# Refining a nanobody against ribosome-binding factor A

The target was ribosome-binding factor A from Gammaproteobacteria: MAQGIDRPRRVGHLIQRQLAEILREELRDEIPGLVSITGVDMSRDLRHATTYVSLIGGNNDGKALIDVLKEHRHSLRSALSRSLNLRFTPEIHFRYDKTIEHGVRLSNLITEANAMRPNDDVDDGA

The starting binder was a 113-residue nanobody: QVQLQESGGGLVQAGGSLRLSCAASGNTDSIDIMGWYRQAPGKEREFVAAIDRGGRAEYADSVKGRFTISRDNAKNTVYLQMNSLKPEDTAVYYCASNFFIYWGQGTQVTVSS

In silico complex, binder last:
């Protein structure tokens, strides 16, 4: 029971690592910047992998990234099949992950707040 | 959990050069992309450069041709070579990894005219 719940997550992490390498090796010249796979959400039957991607550089054109990935979906699935020891290779669906933009903005606000007040010296005894 | 430590900041004259380093420690197997952002007083933090494990780099337009990012995967360290520095490059430079999950403390770069 618990093993069955963990298997989609384990397969998802495996796909995340392998797809990241495949993208760097096979689509480097077609991707408009630095791509990262921020997560893979596996269906419970292991037939569908929703792959979340983000882009640094390339004018942050997420649409262009998604279009390139969709165009090569079958070749990426074939490369994944060759690199994984799975009974069958899931269908790969790509989504653009906008959390990088929100994370930078939040980090910026936190840094400004910290810079404007003394370091928290609770129990620093000095 | 990953800690990032910047070094190499300082005061330099316009036209000069400076090299920043950022060493990662902790669970470094989880690090894919490392990079640099900078923040001048009163401005938003902005992207400078980033590099992936394979050595592919991206740069902000304002630094292309003057800055070079490089990476030593064995040392989990990223470097930013900054040449032809201008007063507008003055900022606190932050090392970052994994889409801003991990940030360093920042290192001040001041370029005098």
């Amino acid at each position: 029971m618990a093993q069955g719940i963990d298997r989609p997550r384990r397969v998802g992490h495996l796909i995340q690592r392998q797809l990241a390498e495949i993208l760097r090796e096979e689509l480097r010249d077609e991707i408009p910047g630095l791509v990262s796979i921020t997560g893979v959400d596996m269906s419970r039957d292991l037939r569908h992998a929703t792959t979340y991607v983000s882009l640094i550089g390339g004018n942050n054109d997420g649409k262009a990234l998604i279009d390139v990935l969709k165009e090569h979906r079958h070749s990426l699935r074939s490369a994944l099949s060759r690199s994984l020891n799975l009974r069958f290779t899931p269908e790969i669906h790509f989504r653009y992950d906008k959390t990088i933009e929100h994370g930078v903005r939040l980090s910026n606000l936190i840094t400004e707040a910290n810079a404007m007040r003394p370091n928290d010296d609770v129990d620093d005894g000095a | 959990q990953v800690q990032l430590q910047e070094s190499g900041g300082g005061l330099v004259q316009a036209g000069g050069s400076l090299r920043l380093s950022c060493a990662a420690s902790g669970n470094t197997d989880s690090i894919d992309i490392m990079g640099w952002y900078r923040q001048a007083p009163g401005k938003e933090r902005e992207f400078v450069a980033a590099i992936d494990r394979g050595g592919r780099a991206e740069y902000a337009d304002s630094v292309k041709g003057r800055f070079t990012i490089s990476r030593d995967n064995a040392k989990n360290t990223v470097y930013l070579q900054m040449n032809s520095l201008k007063p507008e490059d003055t900022a606190v430079y932050y090392c970052a990894s994994n889409f801003f999950i991990y940030w360093g403390q920042g290192t001040q770069v001041t370029v005098s005219s």

Residues are numbered sequentially along each chain, not by an antibody scheme. All structures and outcomes here were computed, and none was checked by experiment.

The site spanned a set of strands and neighboring helices. The nanobody's I33 (CDR1), F47 (framework), E58 (CDR2) and F99 (CDR3) covered the strands around target L34, S36, T38 and I56. On one side, binder D32 and R56 met the basic residues R24 and R28 of the target. On the other, binder R45, F100 and W103 lay along the stretch from target I100 to T111.

## Step 1: D32->N and D52->S

Two binder aspartates were neutralized together. D32 had formed a salt bridge with target R24, and D52 had grazed target R24 and L34. For this pair, the model expected binding to fall sharply, and the starting design remained the running best.

The variant could not be placed reliably on the target. Removing negative charge beside an arginine was a plausible cause, though neither substitution was tested alone.

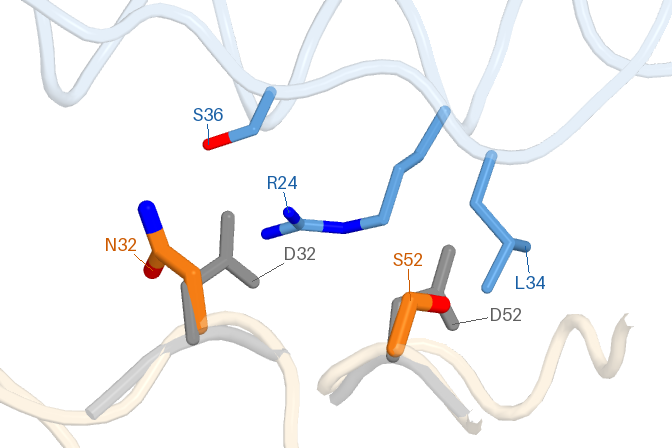
D32->N and D52->S are laid onto the earlier pose, with old side chains gray, new ones orange, and target R24, L34 and S36 blue. In every panel, a dashed line is a polar contact in that particular model; only those that persist from model to model count as bonds in the text.

## Step 2: A57->W and F100->L

Binder A57 had brushed target L34, while F100 had rested on target I100 and V104. Predicted binding was essentially unaffected by the two substitutions, and neither was kept.

Leucine made the same hydrophobic contacts as phenylalanine, and tryptophan still only skimmed target L34. The interface apparently gained and lost little.

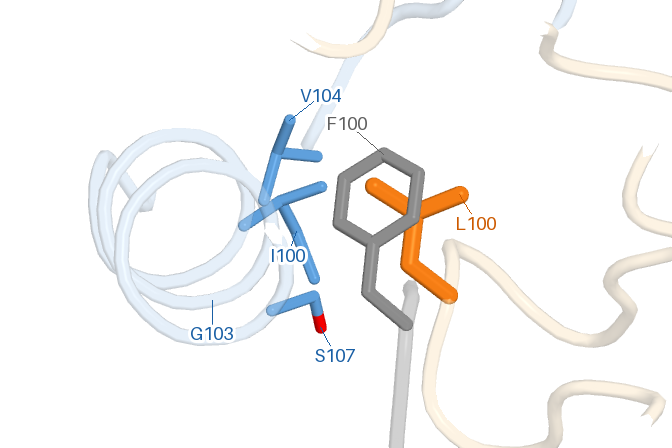
F100->L is shown beside target I100, V104 and S107.

## Step 3: F99->A

The ring of binder F99 had lain against target S36, T38, S54 and I100. In simulations of the complex, the alanine variant was predicted to bind more favorably than the running best and replaced it.

A99 retained only the contacts with target T38 and I100. A large aromatic ring may have suited this hydroxyl-rich patch poorly, despite touching more of it.

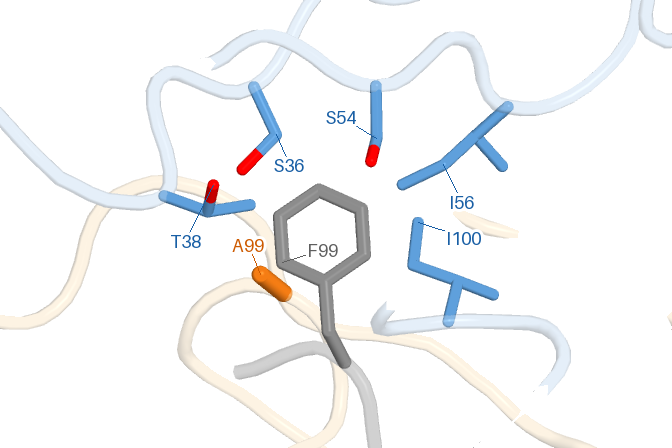
F99->A is shown among target S36, T38, S54 and I100.

## Step 4: S30->N

Binder S30, in CDR1, had made no lasting contact with the target. Introducing asparagine gave steady predicted binding, so serine stayed.

N30 reached target H13, Q16 and R17, probably too lightly to matter. Elsewhere, packing was gained at target T111 and G57 and lost at target R28.

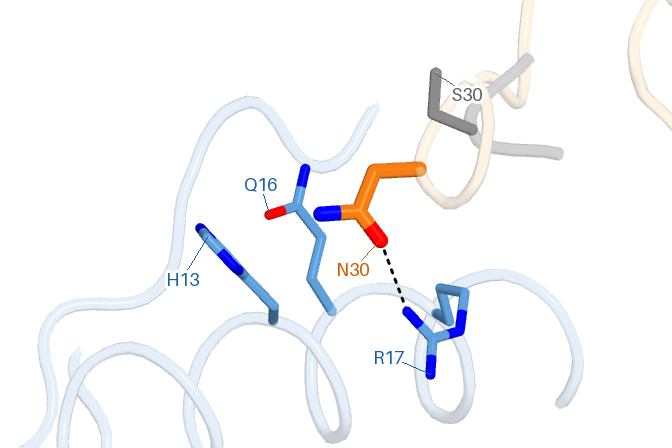
S30->N is shown near target H13, Q16 and R17.

## Step 5: R56->G

Binder R56 had hydrogen-bonded to the backbone of target R28 and I31 and leaned on target R28, G33 and L34. The prediction marked glycine as probably a neutral change, and it was not adopted.

G56 gave up nearly all those contacts, but binder D52 gained a salt bridge with target R28. That new pairing may have offset the loss.

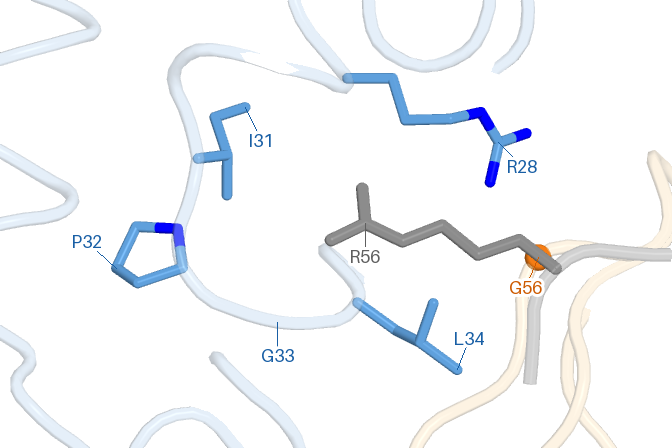
R56->G is shown with target R28, I31, G33 and L34.

## Step 6: A99->N

Binder A99 had touched target T38 and I100. For asparagine, the model expected binding to hold, and alanine was retained.

N99 preserved both contacts and added a hydrogen bond to target S36. Polar groups must shed water to form such bonds, which could explain the lack of net gain.

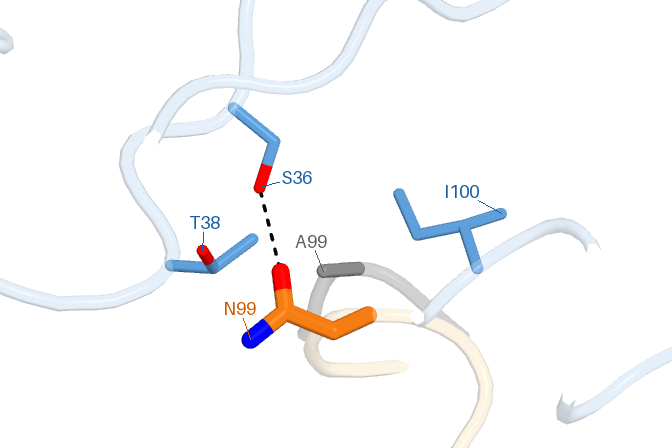
A99->N is shown beside target S36, T38 and I100.

## Step 7: D32->Y

Tyrosine replaced binder D32, the salt-bridge partner of target R24. Modelled binding was diminished by the substitution, and the running best stood.

Y32 hydrogen-bonded to target R24 and lay against it, but a neutral ring probably could not replace the charge attraction. Binder D52 also lost its packing with that arginine, and binder R45 its hydrogen bond to target T111.

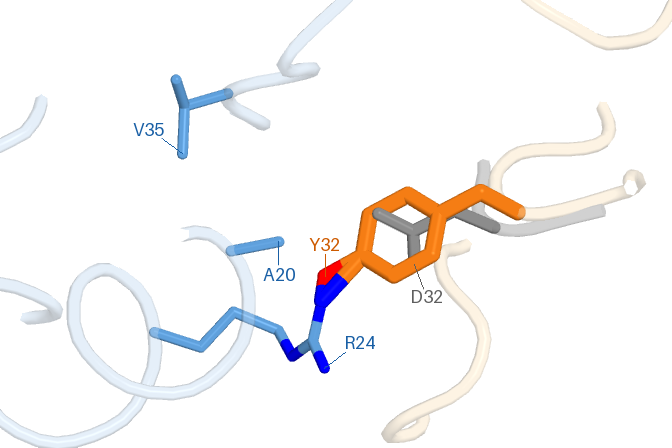
D32->Y is shown with target A20, R24 and V35.

## Step 8: A99->T

Threonine replaced binder A99, which had sat against target T38 and I100. In simulation, the variant was predicted to bind about as favorably as the running best and was set aside.

T99 kept only the contact with target T38, while binder E58 gained one with target G57. Position 99 seemed to accept small side chains, polar or not.

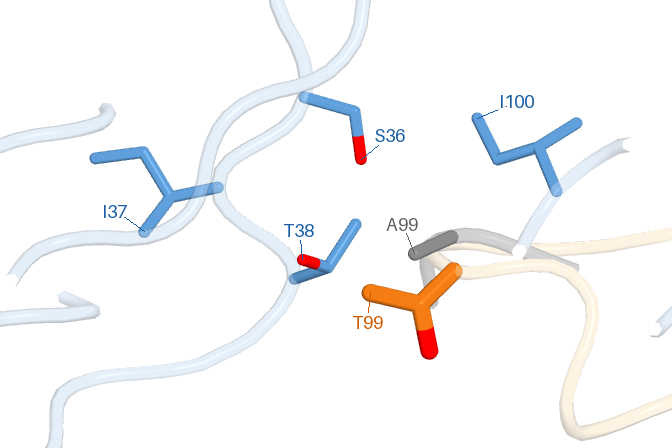
A99->T is shown near target S36, T38 and I100.

## Step 9: A50->V

Binder A50, in CDR2, had made glancing contact with target L34 and I56. The model rated the valine variant as probably a worse binder, so alanine stayed.

V50 packed against target I56, and binder F47 reached target G57. These added contacts did not explain the decline, although a branched side chain may have crowded the interface.

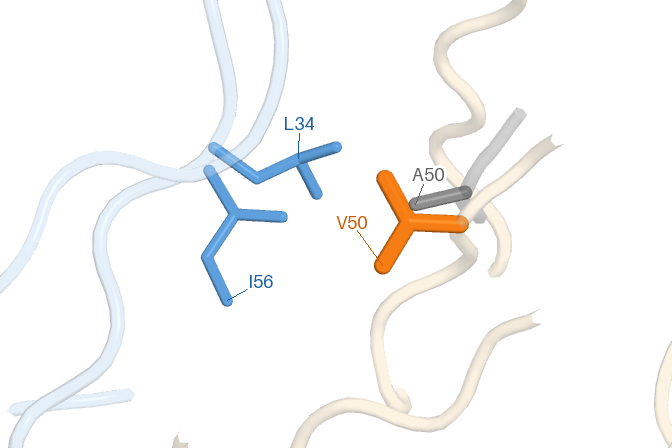
A50->V is shown facing target L34 and I56.

## Step 10: A50->L

Leucine was tried in place of the same binder alanine, at the edge of target L34 and I56. Introducing it gave far looser predicted binding, and it was discarded.

No dependable bound arrangement emerged. The trend from alanine through valine to leucine suggested a shortage of room, even though the neighboring target residues were hydrophobic.

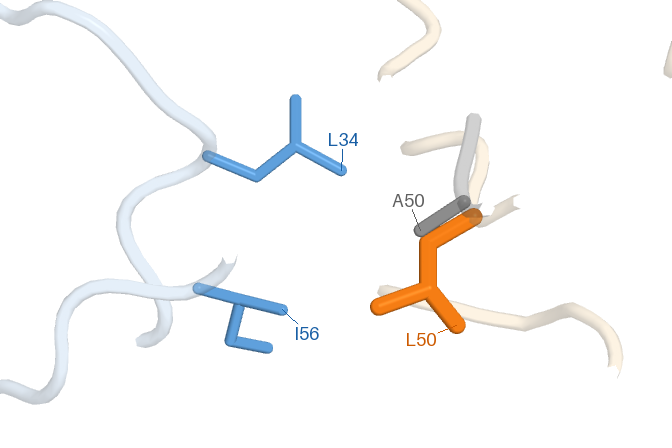
A50->L is shown with target L34 and I56.

## Step 11: S30->N and F100->G

Binder S30 had lacked a stable partner, while F100 had by now settled against target I56 and I100. For this pair, the model expected binding to rise, and both substitutions entered the running best.

The nanobody shifted on the target. N30 packed against target Q16 and R17, and G100 scarcely reached target I100. Binder A50 and A99 closed onto target I56, and binder N98 gained a backbone hydrogen bond with target S36. Framework contacts with target V104, S107 and T111 were lost.

S30->N alone had been neutral on the same design, which implicated F100->G, by itself or in concert with N30. Removing the ring may have let CDR3 settle closer to the strands.

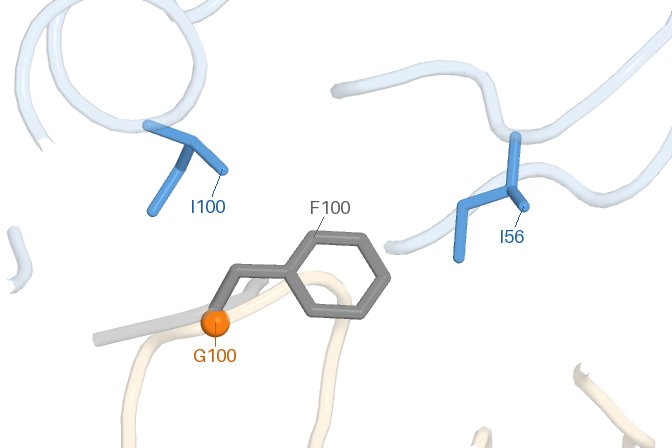
F100->G is shown beside target I56 and I100.

## Step 12: N30->I

Isoleucine replaced binder N30, which had rested on target Q16 and R17. Computed binding was little affected, and asparagine remained.

I30 lay against target H13 and Q16 instead, apparently an even exchange along the helix.

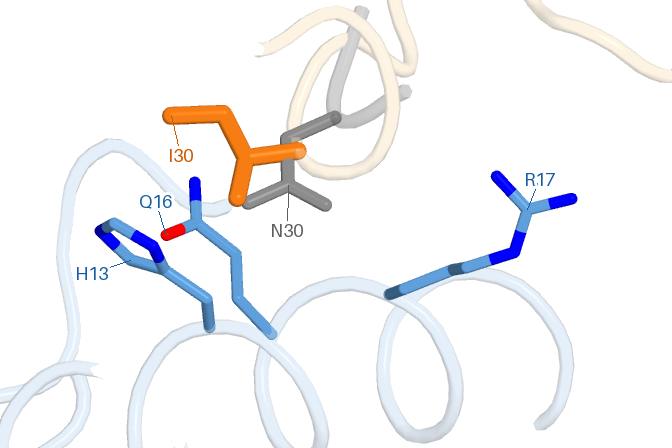
N30->I is shown alongside target H13, Q16 and R17.

## Step 13: D32->G and N98->H

Binder D32 had held the salt bridge with target R24, and N98 a backbone hydrogen bond with target S36. The double variant was predicted to bind far less favorably than the running best and was dropped.

Neither new residue kept a stable contact, and binder A50 came away from target I56. The result fitted a need for aspartate at position 32, but histidine could have shared the blame.

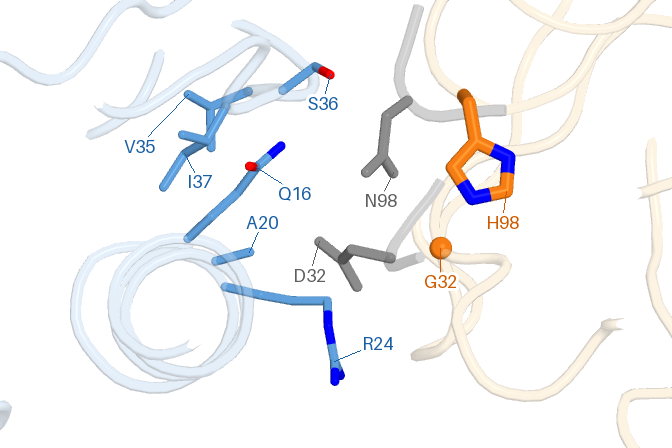
D32->G and N98->H are shown with target R24, V35, S36 and I37.

## Step 14: I33->V

Binder I33 had covered target L34, S36 and I56. The prediction marked the valine variant as probably a better binder, and it became the running best.

V33 touched the same residues, while binder A50 lost its packing with target I56 and binder N98 its bond to target S36. The contacts did not account for the gain, though the shorter side chain may have fitted more easily.

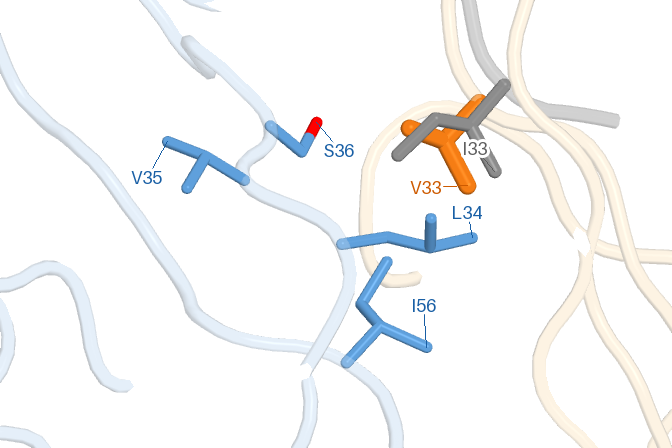
I33->V is shown against target L34, S36 and I56.

## Step 15: I101->E

Binder I101, in CDR3, had leaned on target T38. Introducing glutamate led to looser predicted binding, so isoleucine was kept.

E101 hardly reached that threonine. It probably sacrificed nonpolar packing without finding a partner for its charge.

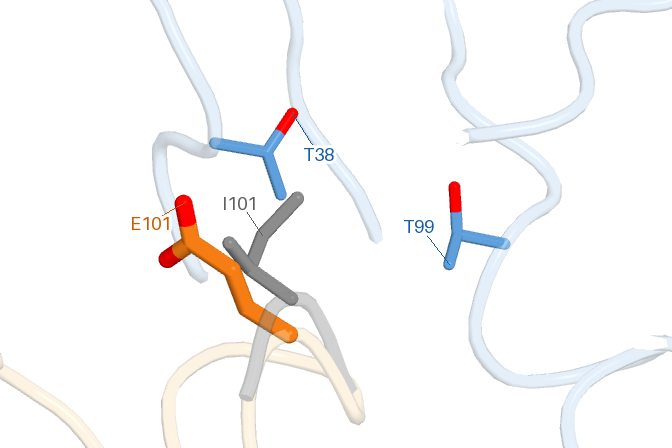
I101->E is shown near target T38 and T99.

## Step 16: N30->F and R56->Y

In the running best, N30 had hydrogen-bonded to target Q16, R17 and the backbone of H13. Binder R56 had bonded to the backbone of target R28, I31 and G33 and touched target L34. For the two aromatic substitutions, the model expected binding to fall, and neither was carried forward.

F30 rested on target H13 and Q16, and Y56 on target R28 and L34, without those hydrogen bonds. Each position had earlier tolerated a residue lacking polar side-chain groups, so ring bulk or the combined loss may have been responsible.

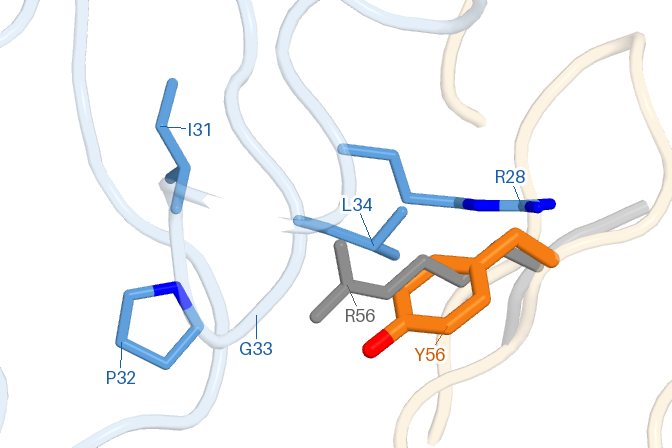
R56->Y is shown with target R28, I31, G33 and L34.

## Step 17: G54->D

Aspartate replaced binder G54, a CDR2 residue that had only grazed target R24. Predicted binding was enhanced by it, and the variant became the running best.

D54 took over the salt bridge with target R24 from binder D32, which now hydrogen-bonded to target S36. Binder D29 gained a salt bridge with target R17, while binder N30 lost some of its hold on target Q16 and R17. The extra acid probably improved charge pairing across this basic helix.

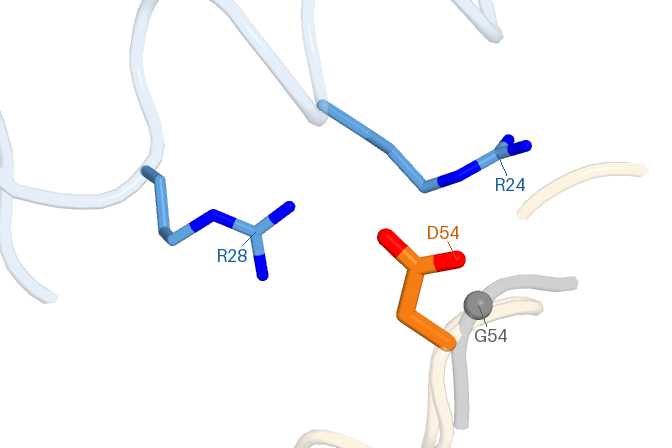
G54->D is shown beside target R24 and R28.

## The final design

The overall best carried S30->N, I33->V, G54->D, F99->A and F100->G. It had a confidently modelled interface and was predicted to bind far better than the start.

Its sequence was: QVQLQESGGGLVQAGGSLRLSCAASGNTDNIDVMGWYRQAPGKEREFVAAIDRDGRAEYADSVKGRFTISRDNAKNTVYLQMNSLKPEDTAVYYCASNAGIYWGQGTQVTVSS

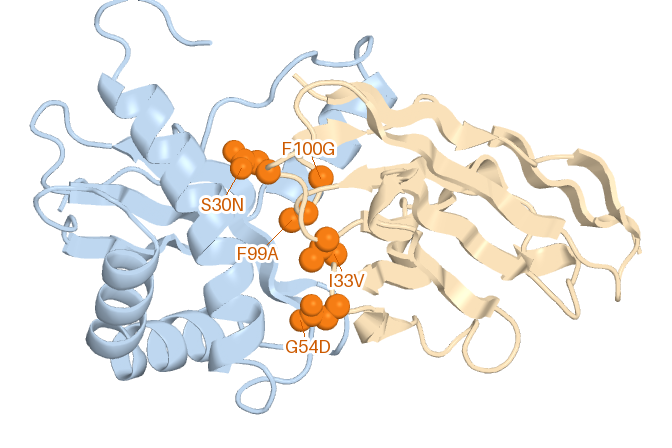
The final complex is shown with the target pale blue, the binder pale orange and the side chains that differ from the start as orange spheres.

## What this target wants from a binder

The predictions favored acidic residues facing the target's arginines, with binder D54 paired to target R24, binder D52 alongside, and binder D29 paired to target R17. Binder D32 ended up bonded to target S36 and the backbone of I37, and every variant lacking it fared worse. Charge needed a partner, however: beside target T38, binder position 101 favored isoleucine over glutamate.

Over target L34, S36, I56 and I100, the predictions favored compact binder side chains: valine at 33, alanine at 50, alanine or a small polar residue at 99, and glycine at 100, tested alongside N30. Binder Y37, F47 and W103 supplied aromatic packing but were never varied. Position 30 accepted asparagine or isoleucine.

The changes to avoid, by these predictions, were removing D32, enlarging A50, keeping phenylalanine at 99, and placing aromatic rings at 30 and 56 together. Added contacts alone were a poor guide, and close fit and matched charge appeared to matter more.